Fitting a helical minibinder to an aldehyde-activating protein

A protein surface made of strands and loops poses a mixed chemical problem. A binder must cover nonpolar atoms closely while finding partners for the polar groups it shields from water. The site on this aldehyde-activating protein from Hyphomicrobiales was such a surface, with small alanine, serine and threonine side chains set among charged ones.

Target sequence: MAKVRHLEKDSAINETDAAGTAALRKGSTGREETTITGACLCGAVKFTLAGDPIRAGLCHCQDCRRASGSAFSTFLIWDRSAFACTGPTGVYEGRSFCSSCGSRVFSLRPEEAEIMAGALDRAPAGFTPGYELWTKRREPWLRPVRSAKQFEEDRG

The starting design was an 82-residue minibinder: GLEKIKQEYLSIFKKAIKNKKNFLPIVRIHLEMILENAKDEKKYEEAIELLKFLKKHFKKKKKAAKLIDKYIKKLEEAKKKQ

Predicted starting complex, target first:
């Protein structure tokens, strides 16, 4: 089975929570809940994420370009247990898509869930990708994300 | 079957306990998806049995047990309206 190269359970998030922390309510009650939702294009696949992403990145590799139909993919990673979904999915080489409309939505591994940024209903507030993969293939018209670590190929 | 699903959710919630900051939010998102799937598939009795099983296993986690009870009531209400 071909692997989704962004899913590495042993990789620690390289950015501090300050750069990628979703907006959280603060108060004397002390209870904070962050829930992020997403869906495929037609709405038949729906998912929900608890808490903040562990990390986020861009990938310029050819597989990501072909799988997304974009010059690069943008993804965010959550702990697998913090991901719940419903709806009709198909899978190709670890990549989940809506079987009704074809939208690429997420990739699931035992420990982590990779979410396609475009499937989120809203971007997490204040979150910036922490790294870019396969920058040797970045198209010349794209600028590096300023705060992101740059990797010529995989993170290794 | 339902017994396999029970074991899968038991594993999910046990892992979520290790993530104390996110435990209750993780429980909530799964309960919500169980409710939505039960509505879509008209499988209310199975979902209620699942939630009662989970409540029994996590009864010492009082906030989670209360949340599970809330979702059992939501399932019973949805079943009546079908």
């Amino acid at each position: 089975m071909a692997k989704v190269r962004h899913l590495e359970k042993d990789s620690a998030i390289n950015e501090t929570d300050a750069a990628g922390t979703a907006a959280l309510r603060k108060g004397s009650t002390g209870r904070e809940e962050t829930t992020i939702t997403g869906a495929c294009l037609c709405g038949a696949v729906k998912f929900t994420l608890a808490g903040d992403p562990i990390r986020a990145g861009l990938c310029h590799c050819q597989d990501c370009r072909r799988a997304s139909g974009s010059a690069f993919s943008t993804f965010l990673i959550w702990d697998r247990s913090a991901f719940a979904c419903t709806g009709p999915t198909g899978v190709y080489e670890g990549r989940s898509f809506c079987s009704s409309c074809g939208s690429r939505v997420f990739s699931l591994r035992p420990e982590e869930a990779e979410i396609m940024a475009g499937a989120l209903d809203r971007a997490p507030a204040g979150f910036t990708p922490g790294y870019e993969l396969w920058t040797k293939r970045r198209e010349p018209w794209l600028r590096p994300v300023r705060s992101a670590k740059q990797f010529e190929e995989d993170r290794g | 079957g339902l017994e396999k699903i029970k074991q899968e959710y038991l594993s999910i919630f046990k892992k979520a306990i290790k993530n104390k900051k996110n435990f209750l939010p993780i429980v909530r998102i799964h309960l919500e998806m169980i409710l939505e799937n039960a509505k879509d598939e008209k499988k209310y009795e199975e979902a209620i049995e699942l939630l009662k099983f989970l409540k029994k296993h996590f009864k010492k986690k009082k906030k989670a047990a209360k949340l599970i009870d809330k979702y059992i009531k939501k399932l019973e209400e949805a079943k009546k309206k079908q």

All structures and binding outcomes here were computed, and none was tested by experiment. The binder laid its second helix across the target strands containing T48 and A84, while its first helix reached the loop around target E111. Each trial placed mutations in the template, meaning the best design up to that point.

Trial 1 made P25Q in the second helix, where the proline had rested against target E33. The mutation was predicted to benefit binding, and the variant became the template. Glutamine kept the E33 contact, reached target A50, and formed hydrogen bonds to target T35 and the backbone of T34. Its amide probably supplied polar partners that a proline ring could not.

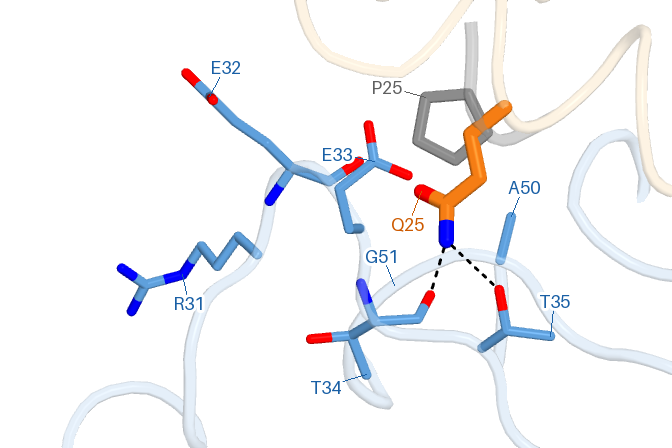
P25Q beside target E33, T34, T35 and A50, with the old side chain in gray, the new one in orange and target residues in blue. These views use one predicted model apiece and draw its polar contacts as dashes; the text follows the consensus of the predictions, so the two can differ.

Trial 2 combined N22F+Q25W. Binder N22, in a loop, had only grazed target A50 and G51, while Q25 held the new hydrogen bonds. In the computational screen, the pair was predicted to weaken binding. F22 found no steady contact, and W25 lay against target E33, T34, A50 and G51 without those bonds. Binder K15 also exchanged a hydrogen bond to target P110 for packing on S81 and E111. Aromatic bulk seemed a poor substitute for the amide, although neither mutation was tested alone.

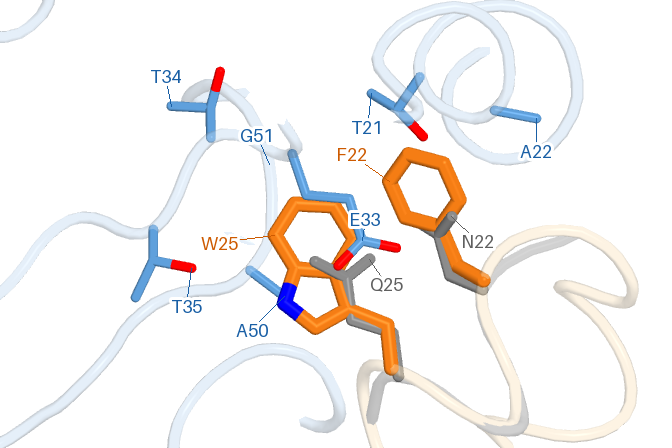
N22F+Q25W near target E33, T34, A50 and G51, with the old binder laid onto the new pose.

Trial 3 made M33I in the second helix. The methionine had stretched across target K46, F47, A84, C85 and T86, spanning two strands. According to the structural model, the mutation decreased binding. The binder shifted on the target, and of those partners isoleucine kept only A84 and C85. A shorter side chain, branched close to the backbone, probably could not follow the same path.

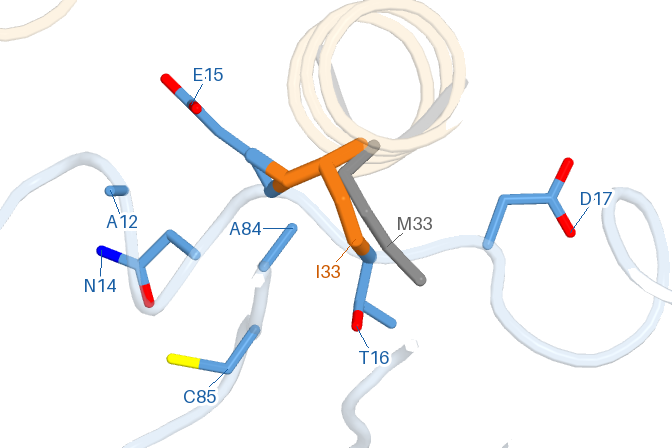
M33I with target A84, C85 and residues around N14, the old binder laid onto the new pose.

Trial 4 made I29P one helical turn away, where isoleucine had nestled among target T48, L49, A82, F83 and A84. The predicted result was a large loss relative to the template, and no reliable bound arrangement emerged. Proline lacks the backbone NH needed within a helix, so it may have distorted the helix as well as removing nonpolar bulk.

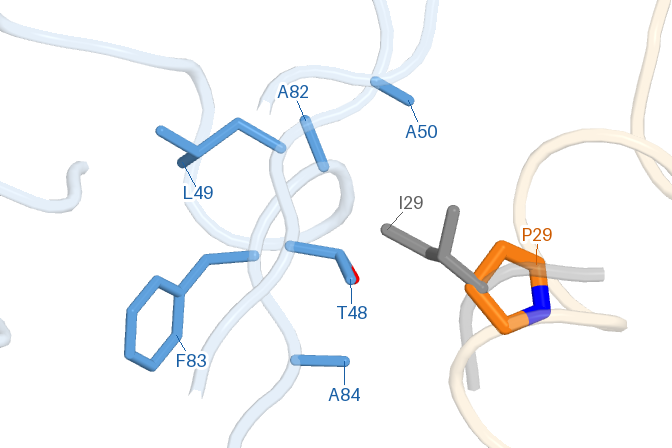
I29P facing target T48, L49, A82, F83 and A84.

Trial 5 made I29A, shortening the same side chain to a methyl group. For binding, this was predicted to be very harmful. Alanine scarcely reached target T48 and A84. Binder Q25 also lost its hydrogen bond to target T35, and binder M33 its contact with target K46. Because alanine suits helices well, the result suggested that the isoleucine's bulk mattered in itself and helped seat its neighbors.

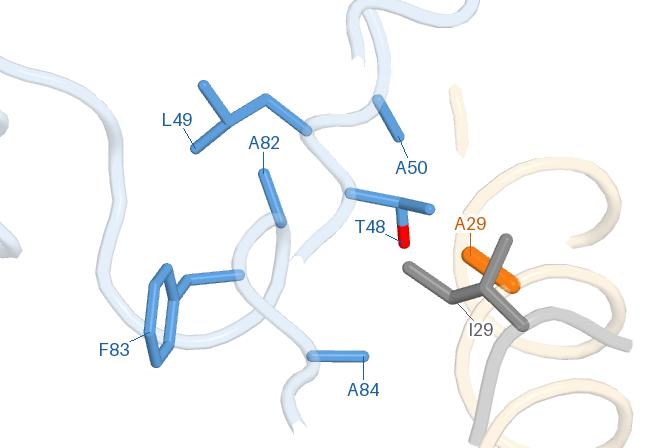
I29A opposite target T48, L49, A82 and A84.

Trial 6 made R28Q in the second helix, replacing an arginine that had formed a salt bridge with target E33. The screen predicted essentially unchanged binding, and the template was kept. Glutamine made no lasting contact with the target. The salt bridge had apparently contributed little, as is common when water competes for both charges.

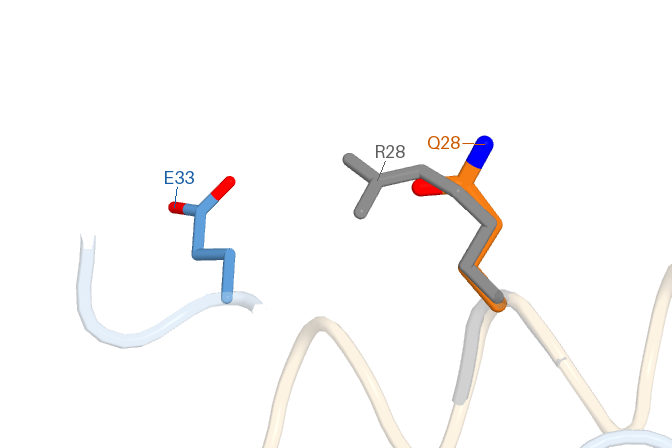
R28Q and target E33.

Trial 7 combined I26V+M33L. Binder I26, also in the second helix, had covered target S81 and A82, while M33 bridged the two strands. In the model, the pair sharply decreased binding. Valine retained both partners, and binder Q25 gained a hydrogen bond to the backbone of target G51. Leucine, however, touched only target A84, C85 and T86, losing K46 and F47. The resemblance to M33I cast suspicion on position 33, though a cost from the smaller valine could not be excluded.

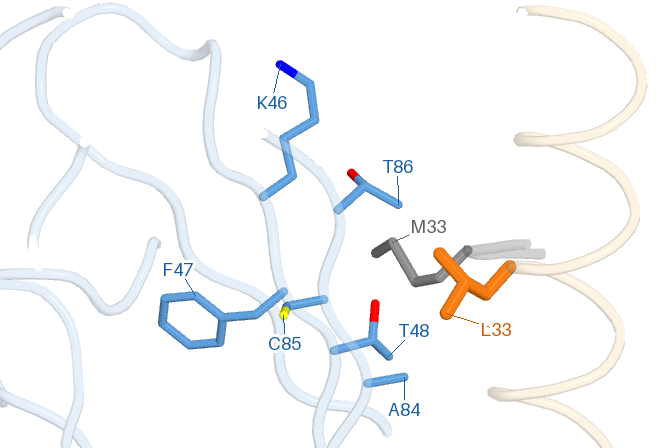
M33L among target K46, F47, A84, C85 and T86.

Trial 8 made I12E in the first helix, where isoleucine had leaned on target S81. Predicted binding fell far below that of the template, and the binder could not be placed with confidence. A carboxylate is costly to remove from water, and it may have disrupted packing against the target or between the binder's own helices.

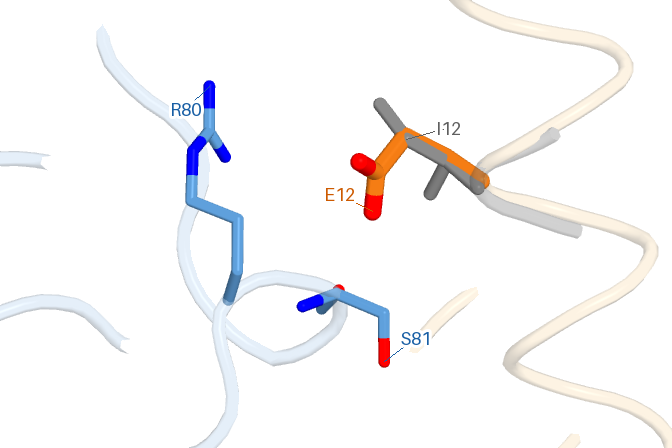
I12E near target R80 and S81, with the variant laid onto the earlier design's pose.

Trial 9 made R28H, again replacing the arginine paired with target E33. The mutation was predicted to be inconsequential for binding and was not carried forward. Like glutamine, histidine formed no steady target contact. Two different side chains had now given up the salt bridge at little apparent cost.

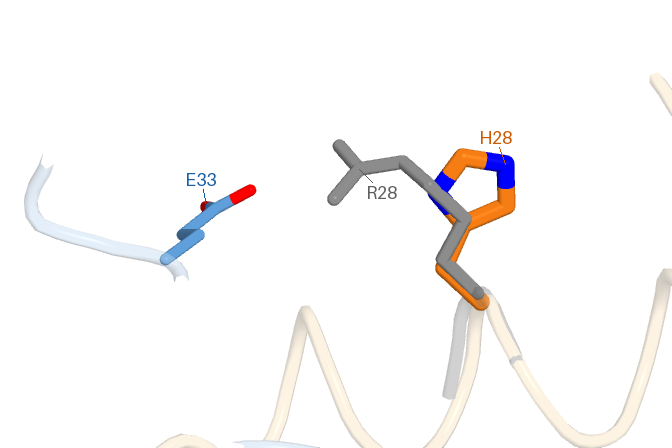
R28H and target E33.

Trial 10 combined H30R+M33Q in the second helix. The histidine had hydrogen-bonded to the backbone of target S81 and touched A84, next to the patch covered by binder M33. The screen predicted much weaker binding and yielded no dependable complex. Arginine may have been too long for the histidine's place, and glutamine brought a polar amide to the methionine's. Either could have been responsible.

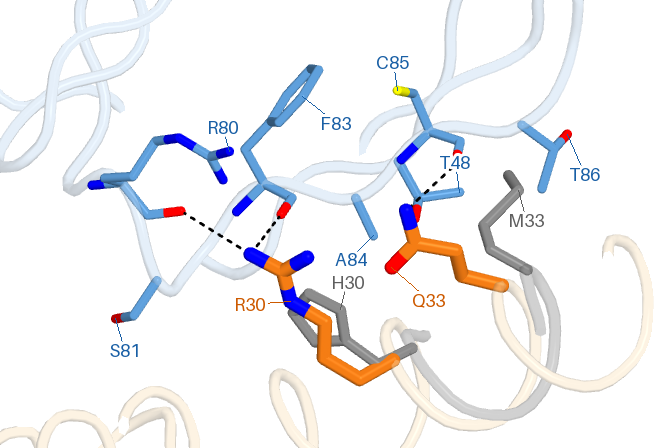
H30R+M33Q near target S81, F83, A84, C85 and T86.

Trial 11 made M33W, putting a large ring where methionine had run from target K46 and F47 to A84, C85 and T86. According to the model, binding decreased greatly. Despite its size, tryptophan contacted only A84 and T86. Like isoleucine and leucine, it missed K46 and F47, suggesting that this position needed a slender, flexible chain more than hydrophobicity alone.

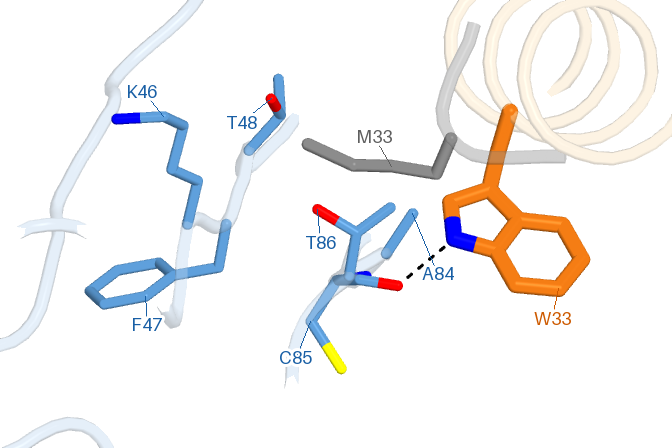
M33W beside target K46, F47, A84 and T86.

Trial 12 combined I26E+R28L, replacing the binder residues that had covered target S81 and A82 and paired with target E33. The computed result was a large loss against the template, with no trustworthy placement of the binder. Since position 28 had tolerated two other substitutions, burial of a charge at position 26 was the likelier cause, although leucine was never tested separately.

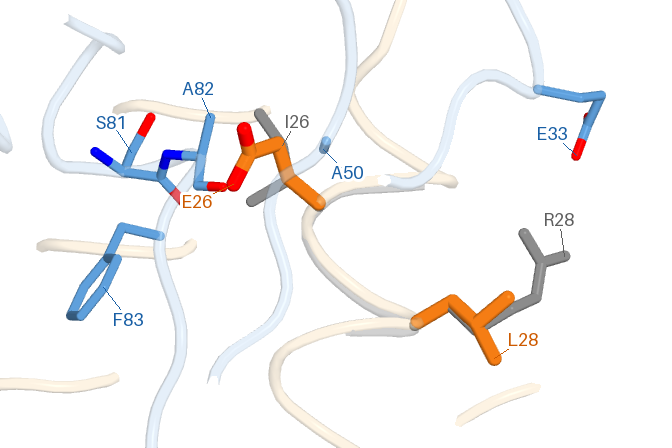
I26E+R28L near target E33, S81 and A82, with the variant laid onto the earlier design's pose.

Trial 13 combined Q25N+N37E. Binder Q25 had hydrogen-bonded to target T34 and T35, while N37, farther along the helix, had only brushed target T86. The pair was predicted to be very harmful to binding, and no convincing bound structure was found. Asparagine is one carbon shorter than glutamine and may have fallen short of its partners, but the new charge at position 37 could also have interfered.

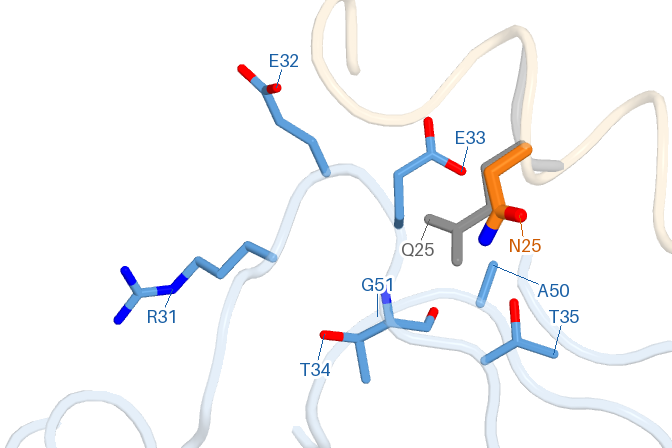
Q25N near target E33, T34 and T35, with the variant laid onto the earlier design's pose.

Trial 14 made H30F, exchanging the ring that had touched target A84 and hydrogen-bonded to the backbone of S81. The screen predicted greatly weakened binding and left the binder's position unresolved. Phenylalanine is somewhat larger than histidine and has no ring nitrogens, so it probably covered the target backbone without offering a partner. Together with the arginine variant, this pointed to a need for both compact shape and hydrogen bonding.

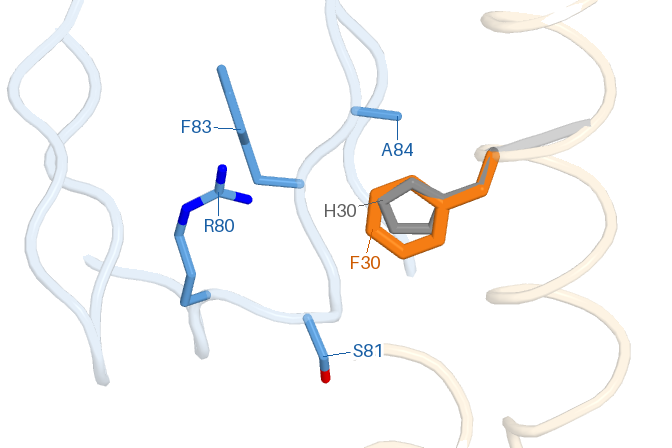
H30F near target S81, F83 and A84, with the variant laid onto the earlier design's pose.

Trial 15 combined K15R+D40N. In the first helix, K15 had formed a salt bridge with target E111 and a hydrogen bond to the backbone of P110. In the second, D40 had barely reached target T86. According to the model, the pair increased binding, and this variant became the template. Arginine lay against target D79, S81 and E111, forming a salt bridge with D79 and a hydrogen bond to the backbone of E111. N40 remained marginal. The broad guanidinium group, able to engage several partners at once, was the likelier source of the gain, though removing the charge at position 40 may have helped.

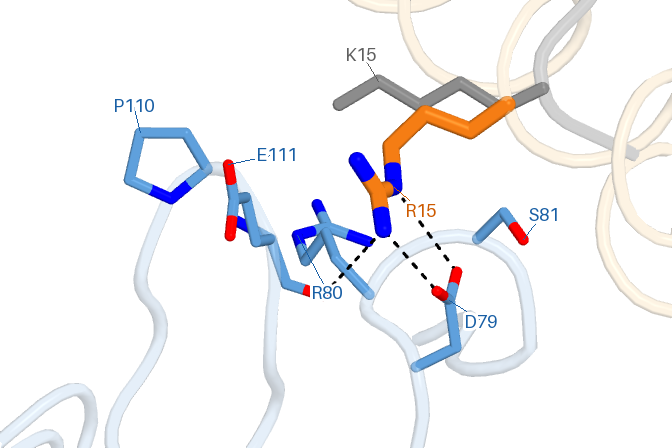
K15R among target D79, S81, P110 and E111.

Trial 16 combined I12W+Q25R, replacing the isoleucine on target S81 and the glutamine bonded to target T34 and T35. Predicted binding fell far short of the new template. Tryptophan touched target R80 as well as S81. Arginine contacted target E33 and hydrogen-bonded to its backbone, but lost T34, T35 and A50. Either the loss of glutamine's bonds or crowding by tryptophan could have explained the decline.

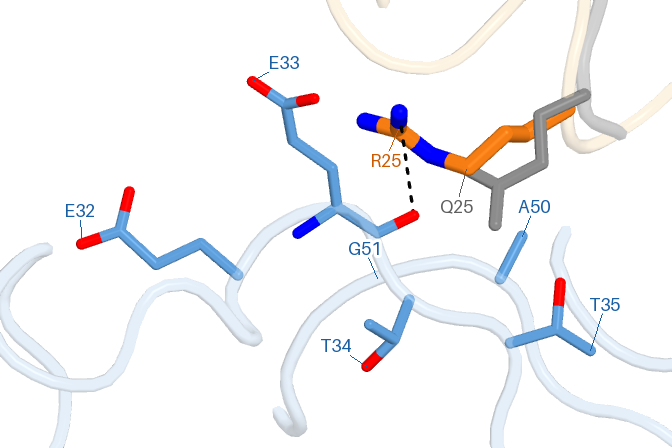
Q25R near target E33, T34, T35 and A50.

Trial 17 made I12M, another change to the residue resting on target S81. The mutation was predicted to harm binding. Methionine preserved that contact, but binder R15 lost its salt bridge with target D79 and its contacts with E111. Since glutamate and tryptophan had also fared poorly here, the latter in a double mutant, isoleucine's compact, branched shape may have helped position the first helix.

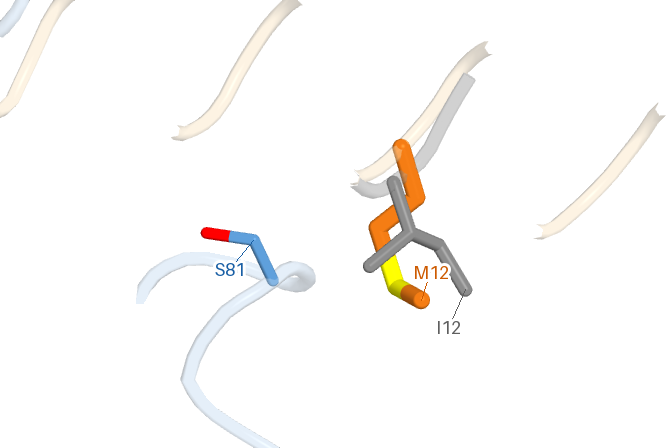
I12M against target S81, with the old binder laid onto the new pose.

Trial 18 made R15N, replacing the arginine that had engaged target D79, S81 and E111. The screen predicted weaker binding. Asparagine made only a glancing contact with S81, probably being too short to reach the acidic residues and lacking the charge to attract them.

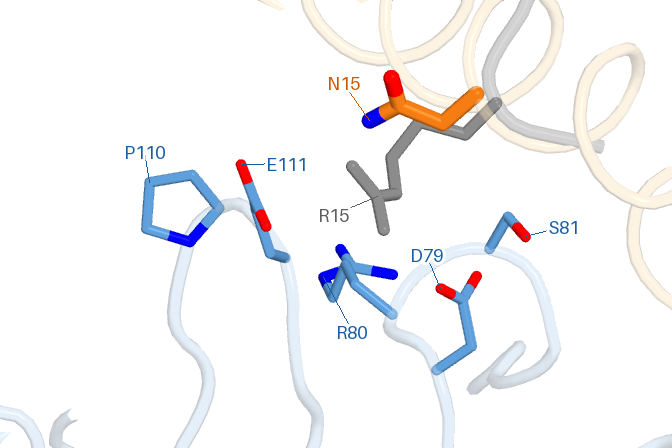
R15N near target D79, S81 and E111.

The best design overall was the template from trial 15, carrying K15R+P25Q+D40N. Its modelled interface was confident, and its predicted binding was far better than that of the starting design.

Final sequence: GLEKIKQEYLSIFKRAIKNKKNFLQIVRIHLEMILENAKNEKKYEEAIELLKFLKKHFKKKKKAAKLIDKYIKKLEEAKKKQ

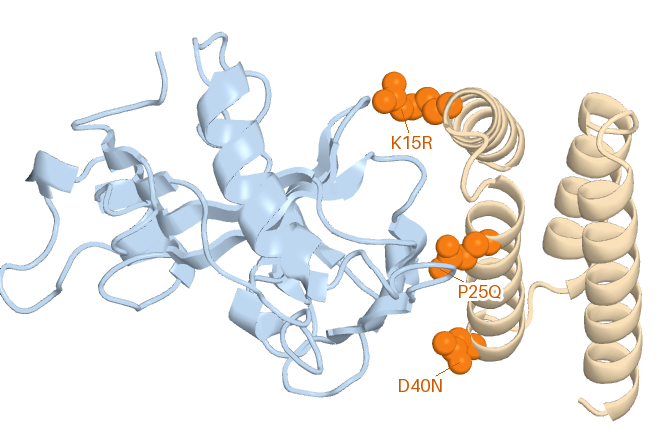
The final complex, with the target in pale blue, the binder in pale orange and side chains that differ from the start as orange spheres.

The predictions favored a closely fitted nonpolar center, with binder I29 between the target strands at T48 and A84, and flexible M33 spanning from target K46 and F47 to C85 and T86. Beside these they favored isoleucines at positions 12 and 26 over target S81, and a compact hydrogen-bonding histidine at position 30, which reached the backbone of target S81 and F83 in the final model.

Around that center, the predictions favored polar side chains with enough reach: glutamine at position 25 for target T34 and T35, and arginine at position 15 for target D79 and E111. Binder E36 paired with target K46 and binder N37 bonded to target T86, but neither was tested alone, and the salt bridge from position 28 appeared dispensable. The changes to avoid were proline or alanine at position 29, branched or bulky residues at 33, phenylalanine at 30, a short neutral residue at 15, and glutamate at 12 and probably 26.